# Design review: a nanobody against a helix-turn-helix protein

The starting design was a nanobody directed at a helix-turn-helix domain-containing protein from Alphaproteobacteria.

Target: MLTPEHIRAARALLGWGQSELAKAADLSVPTIKRVEASQDVIQATYATVIAIQTAFEAAGIQFTNAADGTIGVMLKKG

Starting nanobody: QVQLQESGGGLVQAGGSLRLSCAASGYSISRYALGWYRQAPGKEREFVAAITLLSNTYYADSVKGRFTISRDNAKNTVYLQMNSLKPEDTAVYYCAAFSAARVSLRYWGQGTQVTVSS

Predicted complex (target, then binder):
Amino acid sequence: MLTPEHIRAARALLGWGQSELAKAADLSVPTIKRVEASQDVIQATYATVIAIQTAFEAAGIQFTNAADGTIGVMLKKG
Amino acid sequence: QVQLQESGGGLVQAGGSLRLSCAASGYSISRYALGWYRQAPGKEREFVAAITLLSNTYYADSVKGRFTISRDNAKNTVYLQMNSLKPEDTAVYYCAAFSAARVSLRYWGQGTQVTVSS
């Protein structure tokens, strides 16, 4: 359930531009720009969304799925 | 070398249930995103479900609410629980693993046949 807001927030926590995310997810920068410009993340293939989320999780990002619908992005620092 | 082996396929009547398993060997699945894809005869392989390193899940619209993906890192296994099966779910189901270190690097199983009779 990744949204453009999640992606922008996660990049900010990591200090990443779109090019750093593209490299980490093995995607093109135009793909990242298109995903972040959409009104929902469904505009991308499942493979693209999973690649982005996997890159963020590997970098220490945790996306929250609170039962009350709260949406959050956290960085686990080592 | 990473090896994935699917099991649990078979013949089932519409409305029935099956649980697919995918056992990994050669490494721990804790460092992989895992998924299920399926391919019906004459059709392209299509996404079914995925589960990320931190257990976030994704489902194709056609299976949402009926299928549940899960992982058991201690058993090195990913599962697909398939409920309320329909004839259109008939396909070969493939397990896939995507490396966290190189997300484009993918490993596939050999597939397991699921046939849903009306």

Residues are numbered sequentially along each chain, without an antibody scheme. All structures and binding verdicts here were computed from modelled interfaces, not measured.

The nanobody sat mainly against the target helix carrying Tyr46, Ile50, Gln53 and Glu57. Its CDR2 supplied most contacts, with framework Phe47 alongside, while CDR3 reached target Ala51, Thr54 and Asp26. Each variant was built on and compared with the best design so far, called the template.

## 1. Ala33Val

Ala33Val ranked far lower than the starting design. This CDR1 alanine had only grazed target Ile50 and Thr54, and with valine there was no reliable pose. The space may be too tight for a branched side chain.

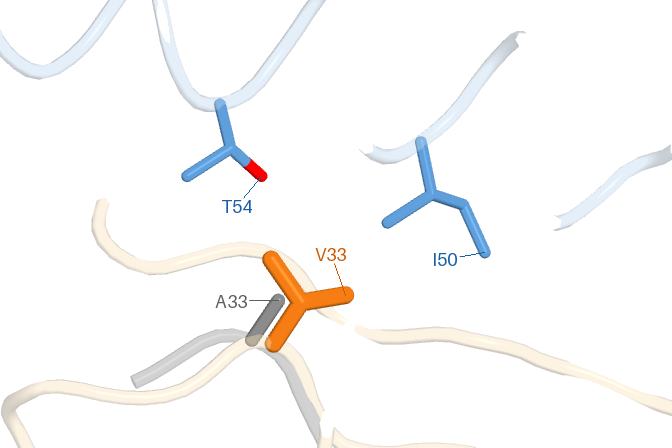
Ala33Val beside target Ile50 and Thr54, with the old side chain gray, the new one orange and target residues blue. These views use one predicted model apiece and draw its polar contacts as dashes; the discussion ignores those that don't recur across predictions.

## 2. Asn56Ser

Predicted affinity increased with Asn56Ser in CDR2, and it became the template. Asparagine had packed against target Gln53 and hydrogen-bonded to Glu57, whereas serine hydrogen-bonded to Gln53. The shorter polar group probably fitted better, despite touching less.

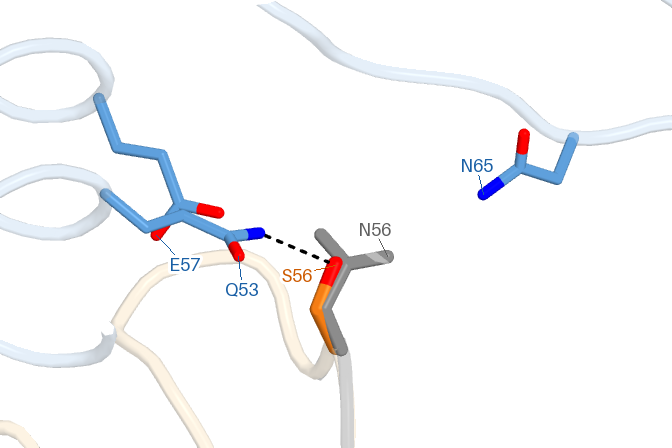
Asn56Ser with target Gln53, Glu57 and Asn65.

## 3. Leu54Asp/Ser56Gly

Leu54Asp/Ser56Gly ranked far lower and could not be placed with confidence. In CDR2, Leu54 had lain against target Glu57 and Gln62, its backbone hydrogen-bonding to Glu57. Aspartate may have repelled that glutamate, while glycine removed the hydroxyl that bonded to target Gln53. Either could be responsible.

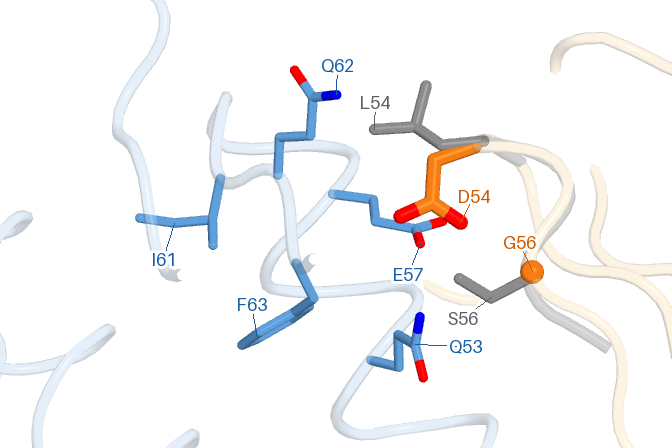
Leu54Asp/Ser56Gly, laid onto the template's pose, near target Gln53, Glu57 and Gln62.

## 4. Leu54Gly/Tyr58Pro

With Leu54Gly/Tyr58Pro, predicted affinity decreased sharply, and no dependable pose remained. CDR2's Tyr58 had covered target Val49, Ile50 and Gln53 and hydrogen-bonded to the last. The pair removed two large packing side chains, and proline may also have distorted the backbone.

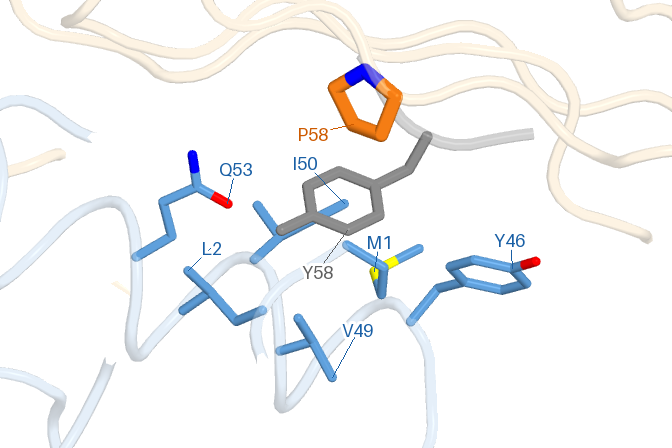
Tyr58Pro facing target Tyr46, Val49, Ile50 and Gln53.

## 5. Tyr58Thr/Arg106Ile

The Tyr58Thr/Arg106Ile variant ranked far below the template, its placement uncertain. Threonine kept a hydroxyl but lacked the ring's reach and surface. CDR3's Arg106 had only brushed target Ala47, making the tyrosine the likelier loss, though neither swap was isolated.

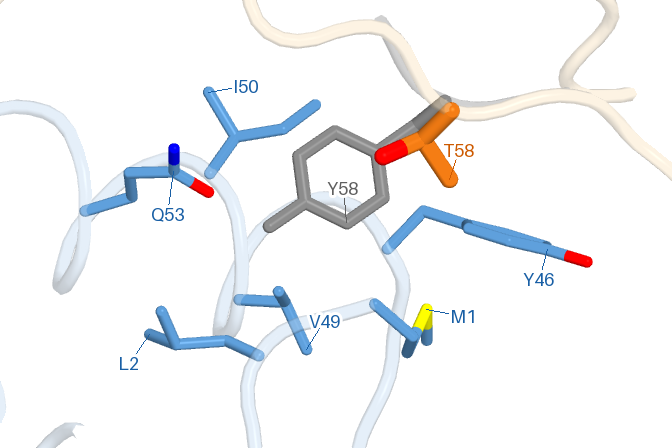
Tyr58Thr facing target Tyr46, Val49, Ile50 and Gln53.

## 6. Leu54Ser/Val103Leu

Leu54Ser/Val103Leu brought a large decrease in predicted affinity and no convincing pose. Serine offered little to replace leucine's packing on target Glu57 and Gln62. In CDR3, Val103 had rested on target Ala51 and Thr54, where the longer leucine may have been crowded.

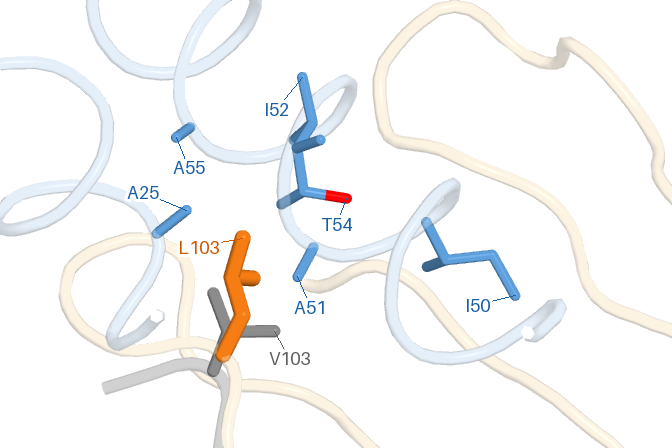
Val103Leu near target Ala25, Ala51 and Thr54.

## 7. Leu53Phe

Leu53Phe in CDR2 ranked lower. Leucine had packed on target Thr54 and Ala58 and made a backbone hydrogen bond to Glu57. Phenylalanine lay against Glu57 and Ala58 without that bond, suggesting the ring displaced the loop. New contacts from binder Tyr58 to target Tyr46, and binder Phe98 to target Ile50, did not compensate.

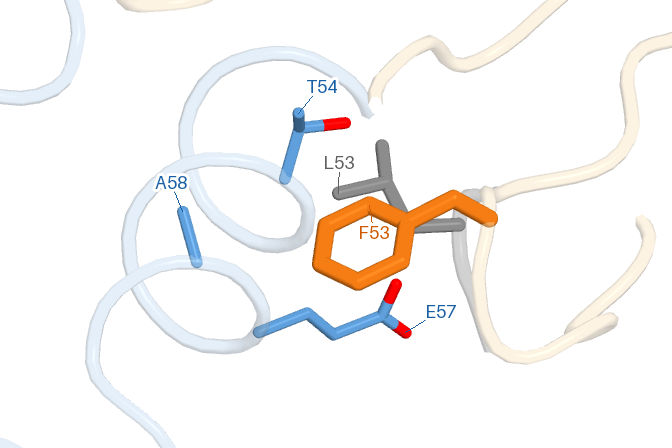
Leu53Phe with target Thr54, Glu57 and Ala58.

## 8. Leu54Ile/Arg106Trp

Predicted affinity decreased steeply for Leu54Ile/Arg106Trp, which had no trustworthy pose. Isoleucine is as hydrophobic as leucine but branches nearer the backbone, so shape may matter beside target Glu57. The bulky tryptophan, replacing a light touch on target Ala47, could also have interfered.

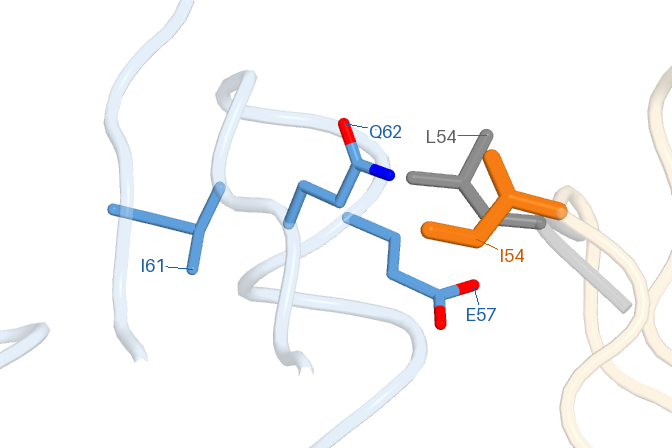
Leu54Ile near target Glu57, Ile61 and Gln62.

## 9. Leu54Lys/Ala100Ser

Leu54Lys/Ala100Ser also ranked far lower. Lysine might have paired with target Glu57, but no reliable pose emerged to support that. Serine added polarity where CDR3's Ala100 had skimmed target Thr54 and Ala58, and the two effects could not be separated.

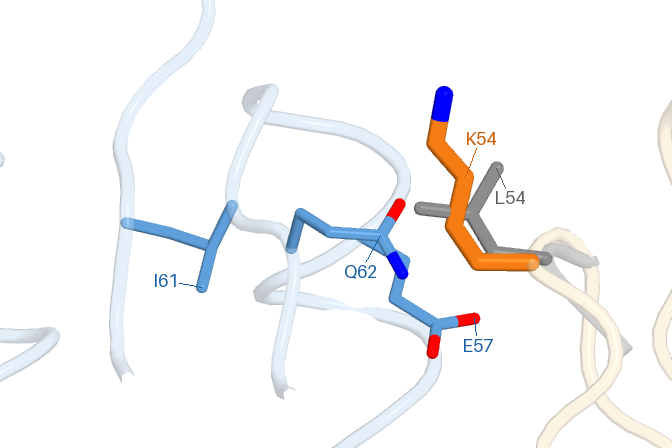
Leu54Lys near target Glu57, Ile61 and Gln62.

## 10. Val103Pro

Val103Pro ranked higher and was carried forward. Proline kept valine's packing on target Ala51 and Thr54 and added Ala25, while binder Tyr58 gained contact with target Tyr46. The compact ring seemed to suit this patch of small side chains, and may have stiffened CDR3.

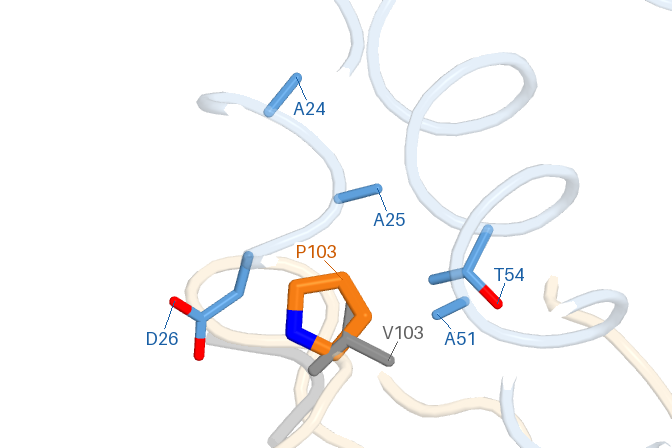
Val103Pro with target Ala25, Ala51 and Thr54.

## 11. Ala50Val/Leu54Pro

For Ala50Val/Leu54Pro, predicted affinity decreased greatly and the pose became uncertain. Valine added bulk where CDR2's Ala50 already met target Ile50. Proline has no backbone NH, so it could not donate leucine's hydrogen bond to target Glu57. Both were plausible causes.

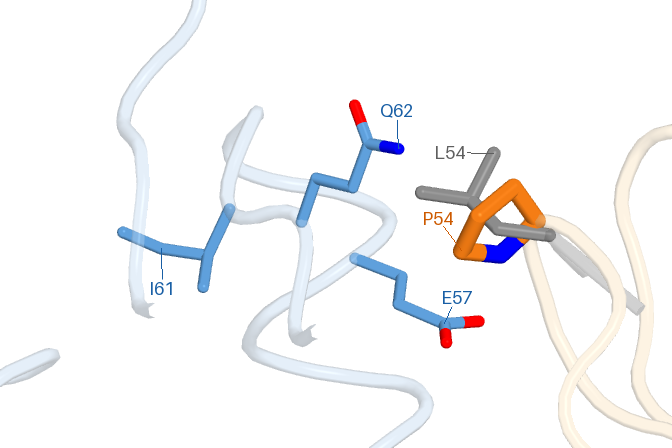
Leu54Pro, laid onto the template's pose, near target Glu57, Ile61 and Gln62.

## 12. Thr52Val

Thr52Val ranked far lower, with no credible pose. This CDR2 threonine had packed against target Gln53 and hydrogen-bonded to Glu57. Valine has nearly the same shape but a methyl in place of the hydroxyl, which points to that hydrogen bond as an anchor.

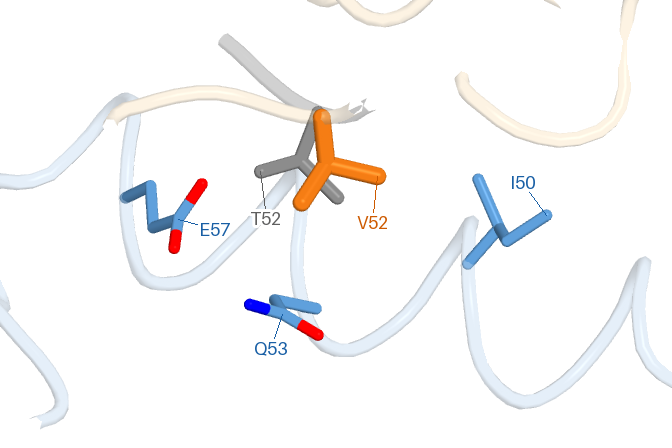
Thr52Val with target Ile50, Gln53 and Glu57.

## 13. Ser55Gly/Phe98Ala

Ser55Gly/Phe98Ala increased predicted affinity and became the template. Neither position, in CDR2 and CDR3 respectively, touched the target consistently before or after. Elsewhere, binder Arg31 gained packing on target Ala58, and binder Arg102 on target Asp26. The smaller residues may have let the loops settle, but neither swap could be credited alone.

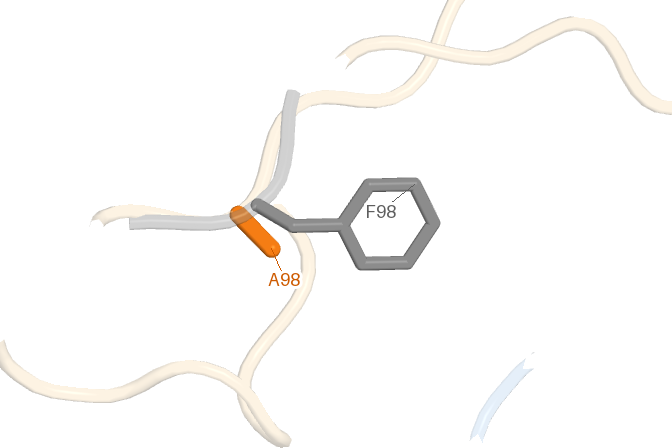
Phe98Ala, with no target residue close enough to draw.

## 14. Ser56Asn

The reversion Ser56Asn ranked lower. Asparagine again packed on target Gln53 and bonded to Glu57, giving up serine's hydrogen bond to Gln53. The preference for serine therefore held in a second background.

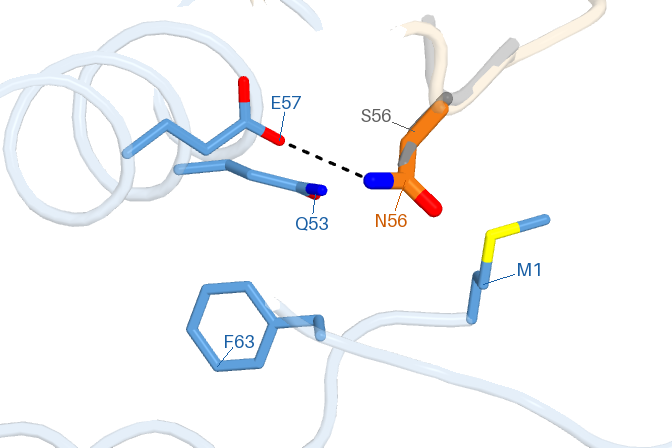
Ser56Asn with target Gln53 and Glu57.

## 15. Tyr58Trp/Ala100Arg

Predicted affinity decreased substantially with Tyr58Trp/Ala100Arg. Tryptophan kept the hydrogen bond to target Gln53 and packing on Tyr46, Val49 and Ile50, but gained Leu2 while losing packing on Met1 and Gln53. Arginine pressed on target Ala58, which alanine had only grazed, and binder Arg31 lost its contact there. Either enlargement may have strained the fit.

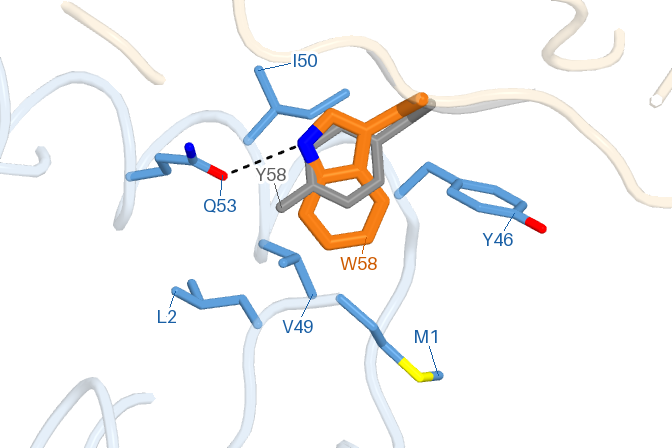
Tyr58Trp with target Met1, Leu2, Tyr46, Val49, Ile50 and Gln53.

## 16. Ser99Gln

Ser99Gln in CDR3 ranked below the template. Serine had lightly touched target Thr54, whereas glutamine found no lasting contact, and binder Arg102 lost its packing on target Asp26. The longer side chain may have shifted the loop.

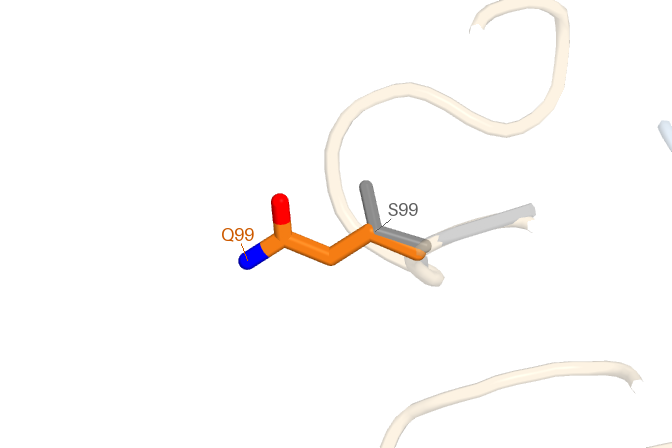
Ser99Gln, with no target residue close enough to draw.

## 17. Thr52Gln/Ser56Asn

Thr52Gln/Ser56Asn ranked far lower and lacked a dependable pose. Ser56Asn alone had cost less, so glutamine probably added to the damage. Though polar, it may be too long to reproduce threonine's hydrogen bond to target Glu57.

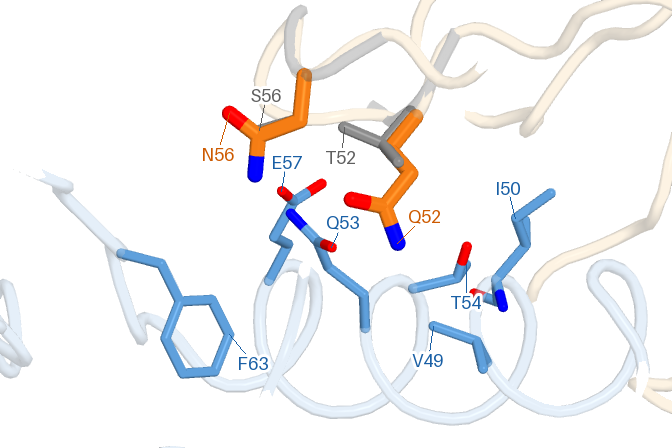
Thr52Gln/Ser56Asn, laid onto the template's pose, near target Ile50, Gln53 and Glu57.

## 18. Tyr59Phe/Leu105Phe

Predicted affinity increased with Tyr59Phe/Leu105Phe, and both swaps were kept. CDR2 position 59 retained its backbone hydrogen bond to target Tyr46. In CDR3, Leu105 had barely reached target Asp26, whereas phenylalanine packed on Ile50. Binder Arg106 gained a salt bridge to Asp26, while binder Ser104 lost its contacts with that residue and Arg102 its packing there. The CDR3 rearrangement was the more visible explanation, though neither swap was tested alone.

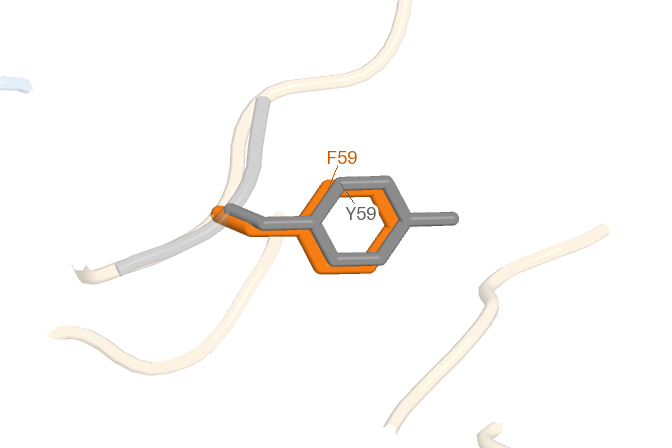
Tyr59Phe, with no target residue close enough to draw.

## The final design and what the target wants

The best design combined Ser55Gly/Asn56Ser/Tyr59Phe/Phe98Ala/Val103Pro/Leu105Phe. It ranked far higher than the start, with a confidently predicted interface.

Final nanobody: QVQLQESGGGLVQAGGSLRLSCAASGYSISRYALGWYRQAPGKEREFVAAITLLGSTYFADSVKGRFTISRDNAKNTVYLQMNSLKPEDTAVYYCAAASAARPSFRYWGQGTQVTVSS

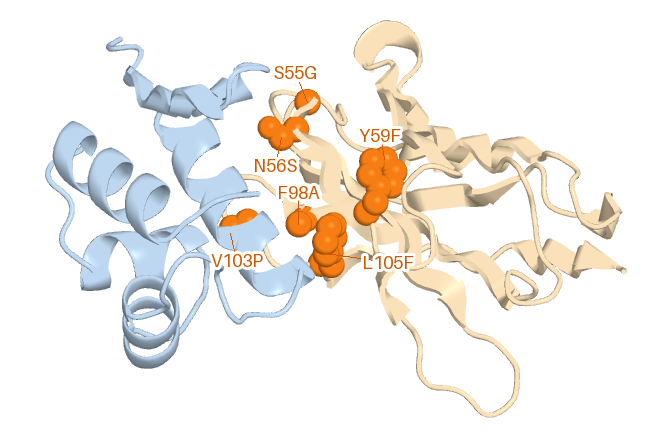
The final complex, with the target pale blue, the binder pale orange and side chains that differ from the start as orange spheres.

The predictions favored short hydroxyl side chains against the target's polar center: binder Thr52 bonding to Glu57, and binder Ser56 to Gln53. Binder Leu53 and Leu54 added packing and backbone bonds to Glu57. Every replacement of binder Leu54 or Tyr58 ranked far lower, although always alongside another swap.

Hydrophobic cover for target Ile50 came from binder Phe47, Ala50, Tyr58 and Phe105, with Tyr58 extending to target Met1, Tyr46, Val49 and Gln53. Compact binder Pro103 suited target Ala24, Ala25, Ala51 and Thr54. Positive charge complemented target Asp26, which formed salt bridges with binder Arg102 and Arg106 in the final model.

The predictions argued against removing the binder's Thr52 hydroxyl, restoring Asn56, or enlarging Ala33, Leu53 or Ser99. Paired swaps suggested similar caution about bulk at binder positions 50 and 100. Overall, they favored preserving CDR2's hold on target Gln53 and Glu57 while refining the fit of CDR3 beside it.